# Substitutions in a minibinder against ribosomal protein bS6

The target is small ribosomal subunit protein bS6 from Nitrospirota.

Target sequence: MKLYESLCILRPVQAETENERVIEKMKEVLSQAGANILKLDNSGKKKLAYDIQHERKGTYITVQFEGPPTVVFELERFQRMEDQVMKFMTVRLNPSDLVAVGEASVEEAEDGGIQ

Starting binder sequence: GVEVYPSDPPPLIAGPYTKEELEIVIRNLRNIVRMFQSMPDSANSRQKVRIYKRVLAEVQAEYRSQ

Backbone model:
């Protein structure tokens, strides 16, 4: 069992229901392959830092999950075949990535953990 | 050189990757970091920047080891 994050960038759509369809399919694939879904984040439509397939906007979906490596193959197979997915990547996480991160305003850790 | 980012997804398997595959992954990771850096500053966007910078560093180290 390993920790992963899947990042998907979806085409900009008029109705969020299309994004929800893709999200639900990914959840189904993950569950059927034996993954435990830990967190899902849907950014909503955002401007891209660079154009992807001639789109200037897209929706970022991240899913953090735990499972055997075979789950990643099944998930990416779906993502590769799904027309609404413009780009995807799955990365391996460390447990520390899931806790006490992103809050860079924490002063006790600002200078390499003095104290 | 500006290259239009291809529609082909990066390979995803915990190695071993070829050197050429690692180059593609590195380019994609740099772009992902840039995308999260361009988002409004938040706990979530900061977490994503940290995660993808760490992964980028690991992939770059693997690339140099080959």
């Amino acid at each position: 069992m390993k920790l992963y994050e899947s990042l998907c960038i979806l085409r900009p759509v008029q109705a969020e229901t299309e994004n929800e369809r893709v999200i639900e399919k990914m959840k189904e694939v993950l569950s059927q392959a034996g993954a435990n879904i830990l967190k899902l984040d849907n950014s909503g439509k955002k401007k891209l830092a660079y154009d992807i397939q001639h789109e200037r906007k897209g929706t970022y979906i991240t899913v953090q999950f735990e499972g055997p490596p075979t789950v990643v193959f099944e998930l990416e197979r779906f993502q590769r075949m799904e027309d609404q997915v413009m780009k995807f990547m799955t990365v391996r996480l460390n447990p520390s990535d899931l806790v006490a991160v992103g809050e860079a305003s924490v002063e006790e850790a600002e200078d390499g953990g003095i104290q | 050189g500006v290259e239009v980012y291809p529609s082909d997804p990066p390979p995803l398997i915990a190695g071993p990757y070829t050197k050429e595959e690692l180059e593609i992954v590195i380019r994609n990771l740099r772009n992902i970091v840039r995308m999260f850096q361009s988002m409004p500053d938040s706990a979530n966007s900061r977490q994503k920047v940290r995660i993808y910078k760490r992964v980028l560093a690991e992939v770059q180290a693997e690339y140099r080891s080959q």

All structures and binding outcomes are computational predictions, not experimental measurements.

## 1. I51->V + V55->L

In binder helix 2, I51 rests against target L93 and D97, and V55 against target V91. With both substituted, the binder is predicted to underperform its parent, the starting design, by a wide margin. V51 loses target L93, L55 keeps target V91, and hydrogen bonds to target D41, T62 and R92 disappear. The altered side-chain sizes may unseat the helix, though neither substitution is isolated.

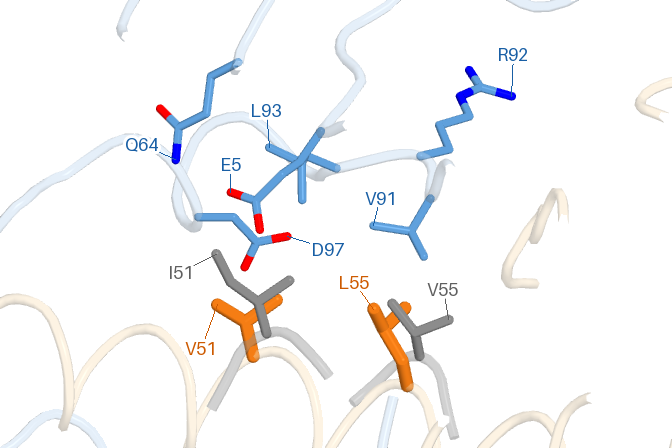
I51->V + V55->L near target V91, L93 and D97, with old side chains gray, new ones orange and target residues blue. The close-ups each come from a single predicted structure, whose polar contacts are dashed; the text counts only contacts that most of the models share.

## 2. Y17->L

Binder loop residue Y17 has no stable contact with the target. Benchmarked against the parent, the variant ranks about equally for predicted binding and is set aside. L17 also stays off the interface, and the loss of contact between binder M35 and target A49 appears tolerable.

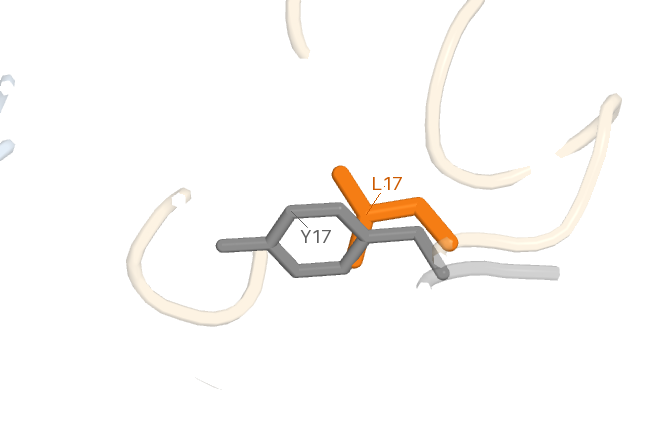
Y17->L, with no target residue close enough to draw.

## 3. K48->R + V55->A

In binder helix 2, K48 forms a salt bridge with target E5 and a hydrogen bond with target T62, while V55 contacts target V91. Carrying both substitutions, the design is expected to bind more weakly than the parent. R48 keeps only the salt bridge, A55 hardly reaches target V91, and the pose shifts, with binder R54 losing its hydrogen bond to the target R92 backbone. Charge is conserved, so poorer fit at either site is the likelier cause.

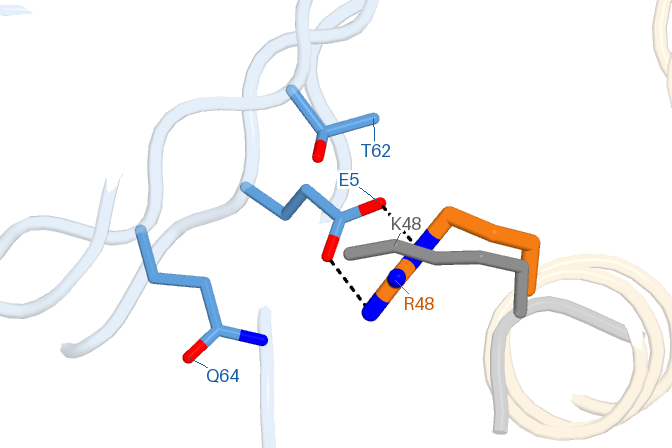
K48->R beside target E5, T62 and Q64.

## 4. V33->I

V33, in binder helix 1, does not consistently touch the target. Assessed computationally, the variant performs like the parent and is not kept. I33 makes no lasting contact either, so its extra carbon probably adds nothing to the interface.

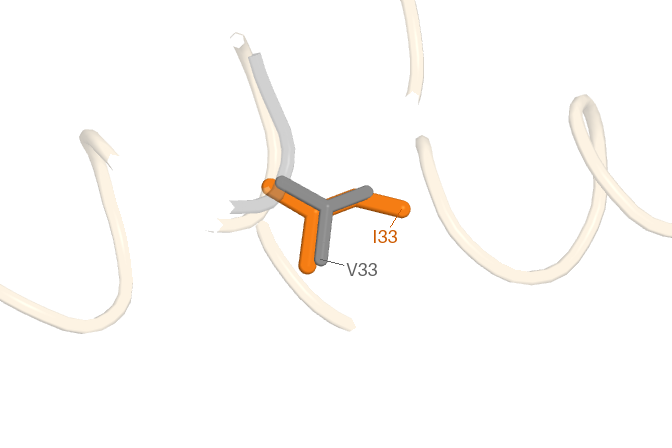
V33->I, with no target residue in drawing range.

## 5. R46->N + I51->R

In binder helix 2, R46 has no regular target partner, whereas I51 lies against target L93 and D97. The variant ranks far below the parent for predicted binding. It cannot be placed reliably on the target, so its contacts are unknown. A long, charged arginine may suit the surface at target L93 poorly, but an effect of N46 cannot be excluded.

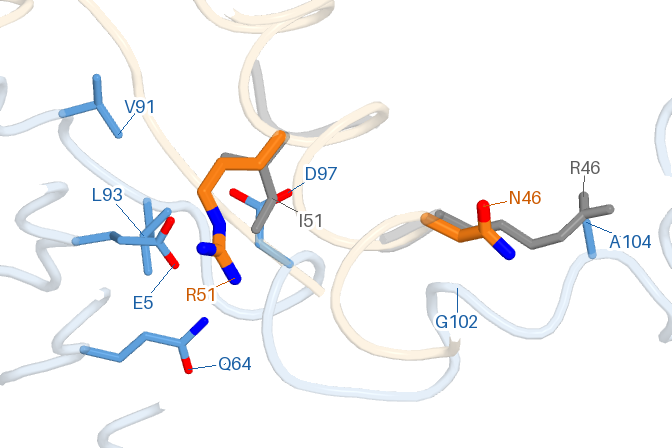
R46->N + I51->R laid onto the parent's pose, near target L93, D97, G102 and A104.

## 6. L12->M

Binder loop residue L12 only grazes target F73 and T90. With methionine here, predicted binding is about the same, and the parent is retained. The pose shifts, M12 brushes target E76, and binder M35 leaves target A49. Both side chains seem too peripheral to matter much.

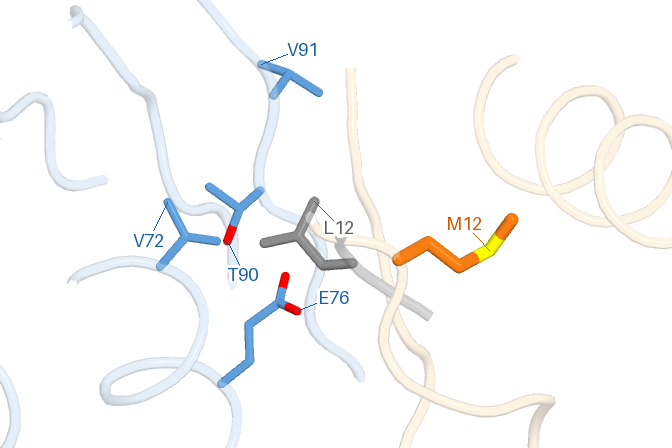
L12->M near target V72, E76, T90 and V91.

## 7. P9->V

P9, in the loop after the binder's first strand, makes marginal contact with target R80 and F88. The variant is predicted to outperform the parent and replaces it. V9 has no persistent target contact, but binder E3 gains a salt bridge to target K2, binder V4 meets target V91, and binder S7 forms a backbone hydrogen bond with target F88. Binder M39 loses target Y60. Removing proline's backbone constraint may let the strand settle along the target's strand.

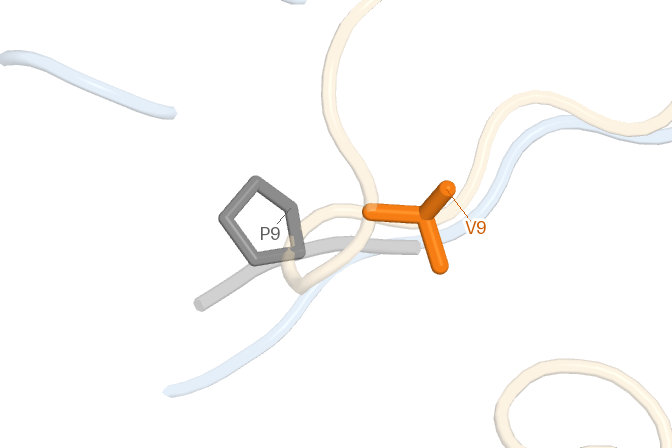
P9->V, with the old binder laid onto the new pose and no target residue near enough to draw.

## 8. P6->D + G15->D

Binder strand residue P6 lightly touches target F88 and M89, while binder loop residue G15 lacks a stable partner. Against the parent, this variant ranks higher for predicted binding, and both substitutions are carried forward. D6 packs against target M89 and binder E3 against target Y4, while binder N28 loses interactions with target K87 and M89. Proline fits strands poorly, so its removal may improve pairing, although D15 could also contribute.

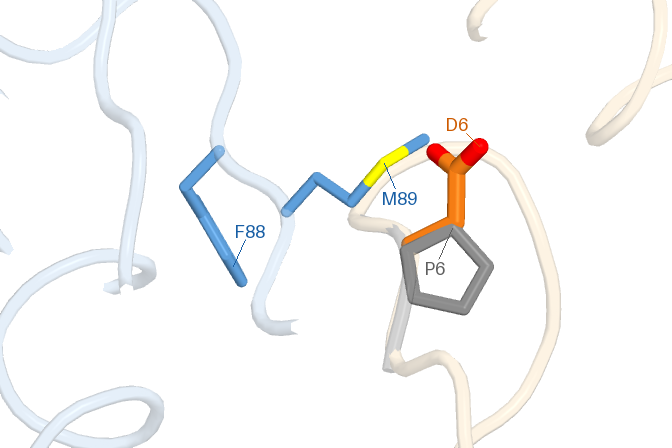
P6->D beside target F88 and M89.

## 9. V33->I

In the updated parent, binder V33 still makes no sustained target contact. Carrying isoleucine, the design is expected to bind much as the parent does and is not adopted. I33 again finds no partner, consistent with a position outside the interface.

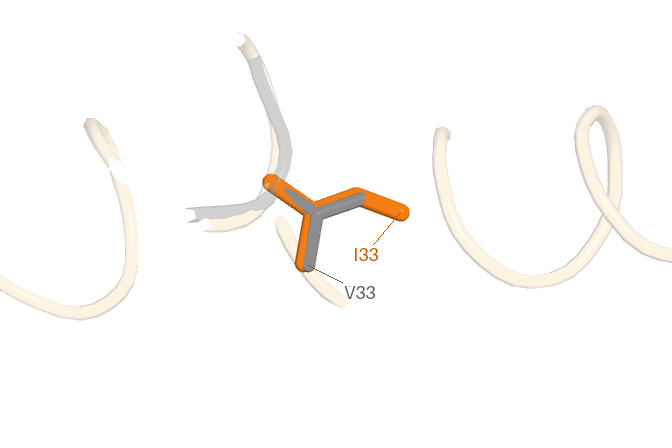
V33->I, with no target residue close enough to show.

## 10. Q37->E

Q37, in binder helix 1, has no lasting contact with the target. The modelled variant performs like the parent, which is kept. E37 forms no stable target interaction, so its added charge probably goes largely unfelt.

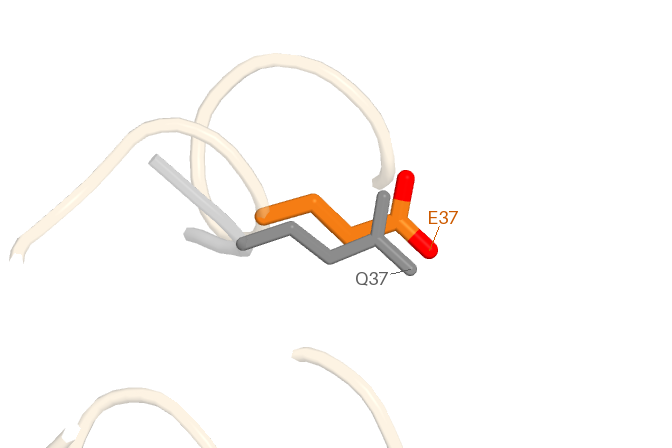
Q37->E, with no target residue within drawing distance.

## 11. E3->T + Y52->I

Binder strand residue E3 packs against target Y4 and R92, hydrogen-bonding to the former and making a salt bridge and backbone pairing with the latter. Y52, in binder helix 2, hydrogen-bonds to target E5 and lies against it and target V91. Benchmarked against the parent, the variant ranks much lower for predicted binding.

T3 retains only the backbone pairing, and I52 has no steady hold on the target. Binder K48 loses its hydrogen bond to target T62 and sits near the like charge of target K39. Both replacements probably lack the reach and polar groups needed, but their shares of the loss cannot be separated.

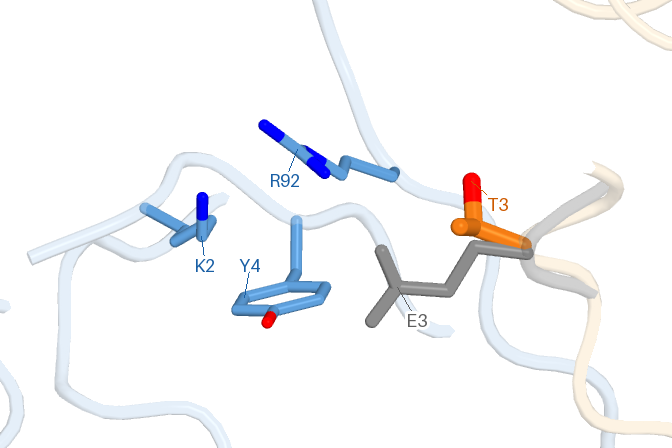
E3->T beside target K2, Y4 and R92.

## 12. Q37->E + Q60->E

Neither Q37 in binder helix 1 nor Q60 in helix 2 regularly touches the target. With both substitutions, expected binding is essentially unchanged, and the parent stays. Neither glutamate engages the target, and a new contact between binder Q47 and target V101 brings no evident benefit.

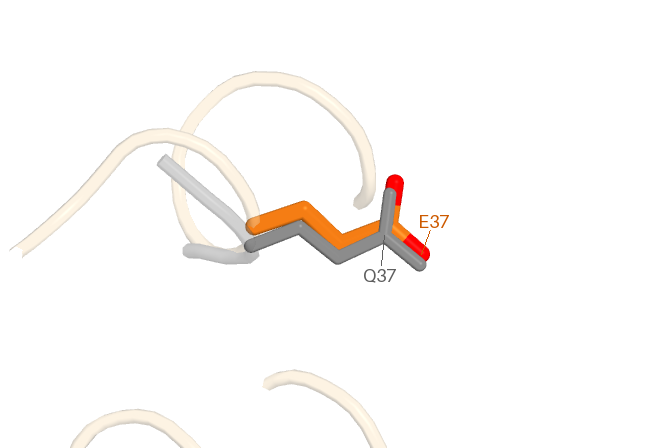
Q37->E, with no target residue near enough to appear.

## 13. Y63->R

Y63, late in binder helix 2, lacks a stable target contact. On assessment, the variant is predicted to perform like the parent and is not retained. R63 is likewise unengaged, suggesting that this end of the helix contributes little to recognition.

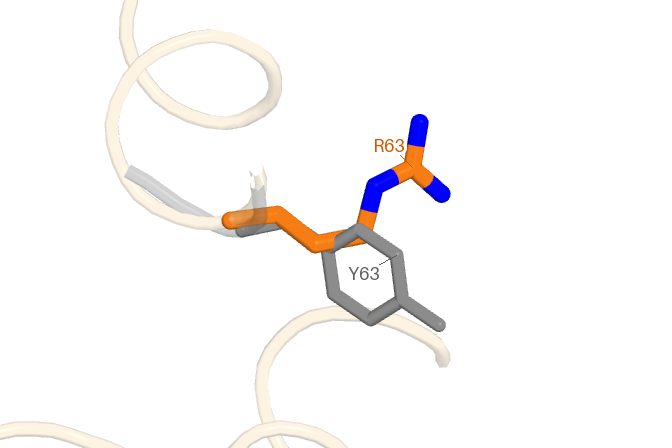
Y63->R, with no target residue in drawing range.

## 14. V4->S + S7->N

Binder strand residue V4 sits against target M89 and V91, and binder loop residue S7 hydrogen-bonds to the backbone of target F88. The variant ranks below the parent for predicted binding. N7 preserves that bonding and adds contact with target K87, which also gains a salt bridge from binder D6. However, S4 only skims the target, and binder E3 loses its hydrogen bond to target Y4. Lost hydrophobic packing at position 4 is a plausible cause, though it is not tested alone.

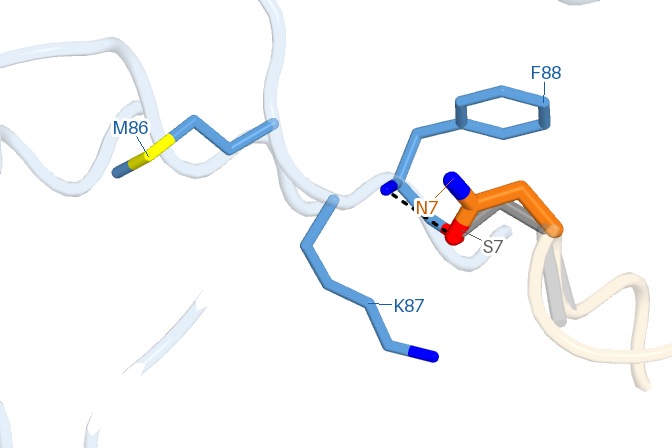
S7->N beside target M86, K87 and F88.

## 15. P16->K + Y17->L

Binder loop residues P16 and Y17 make no persistent target contacts. Carrying both substitutions, the design is expected to bind more strongly and becomes the parent. Neither new residue engages the target, so contacts do not explain the gain. Y17->L alone is neutral in an earlier parent, which hints at K16 or the combination.

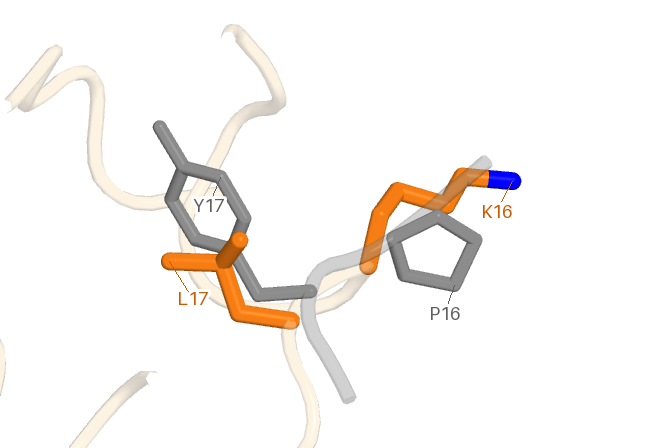
P16->K + Y17->L, with no target residue close enough to draw.

## 16. M35->V

M35, in binder helix 1, leans on target Y60. The variant is computed to perform like the parent and is not carried forward. V35 touches target K46 and Y60, and nearby binder residues gain contacts with target S43, A49 and Y50, while binder Y5 loses target F73. These changes may offset one another.

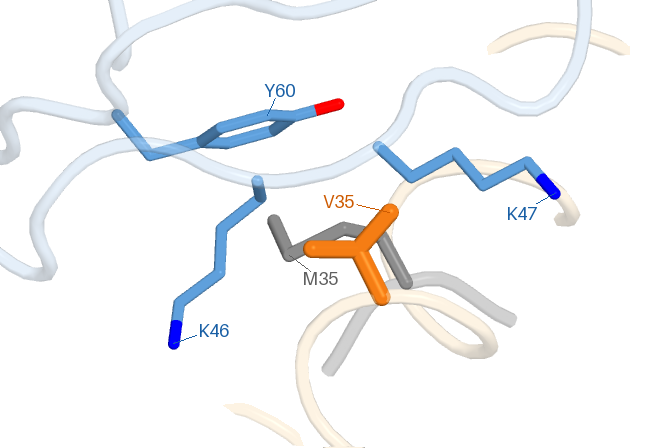
M35->V near target K46, K47 and Y60.

## 17. K19->R + N28->D

In binder helix 1, K19 has no consistent target partner, and N28 merely brushes target Y50, K87 and M89. Compared with the parent, the variant ranks lower for predicted binding. R19 stays unengaged, binder D28 and D6 form salt bridges with target K87, and binder Y5 reaches target E76. These gains do not explain the decline, though crowding and desolvating carboxylates may be costly.

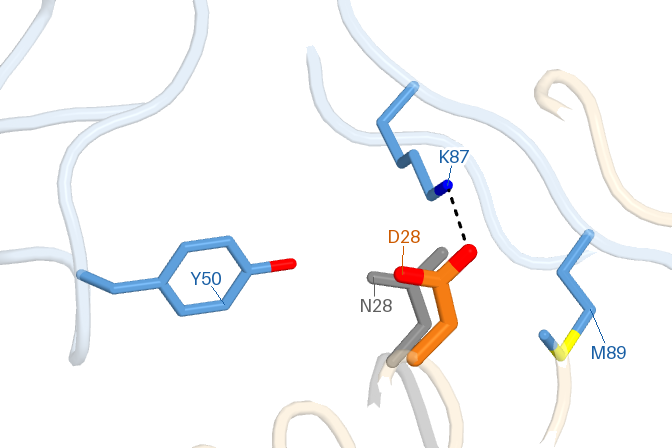
N28->D near target Y50, K87 and M89.

## 18. I51->N

I51, in binder helix 2, packs against target L93 and D97. With asparagine here, the design is expected to bind more weakly than the parent. N51 still touches target D97 and hydrogen-bonds to its backbone, but loses target L93, as V51 does in variant 1. The polar bond apparently cannot replace that hydrophobic contact.

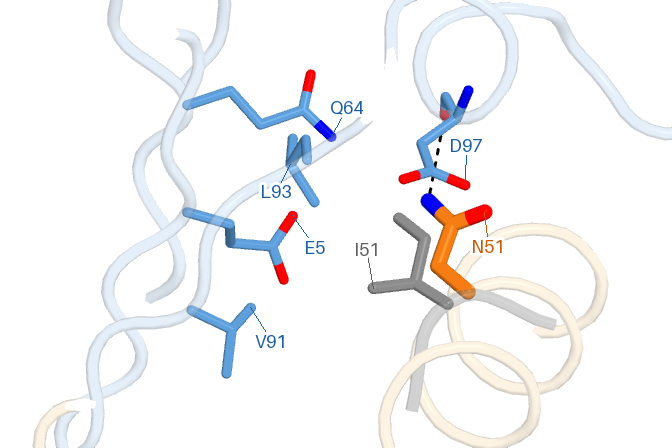
I51->N near target V91, L93 and D97.

## Final design and target preferences

The best design is variant 15, which carries P6->D + P9->V + G15->D + P16->K + Y17->L. It ranks far above the start for predicted binding, and its interface is modelled with confidence.

Final binder sequence: GVEVYDSDVPPLIADKLTKEELEIVIRNLRNIVRMFQSMPDSANSRQKVRIYKRVLAEVQAEYRSQ

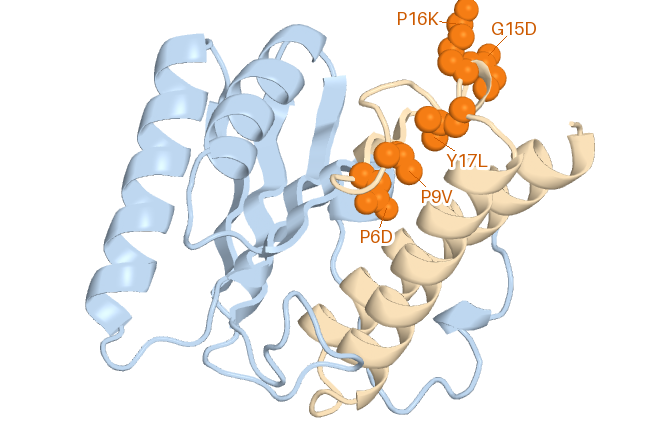
The final complex, with the target pale blue, the binder pale orange and side chains that differ from the start as orange spheres.

The predictions favor a binder whose backbone at E3, Y5 and S7 pairs with target R92, T90 and F88, respectively. That segment appears best served by a long acidic side chain at position 3, a hydrophobic one at 4, and no proline at 9 or, less certainly, 6. In helix 1, nonpolar binder L29, I32 and F36 cover target L7 and M89, although they are not varied, and position 35 accepts methionine or valine against target Y60.

In helix 2, the predictions favor keeping binder K48 and Y52 bonded to target E5, with hydrophobic I51 on target L93 and V55 on target V91. They disfavor polar replacements for I51 and, on evidence from paired substitutions only, smaller side chains at binder positions 3, 4, 52 and 55. An added salt bridge or hydrogen bond does not by itself ensure better predicted binding.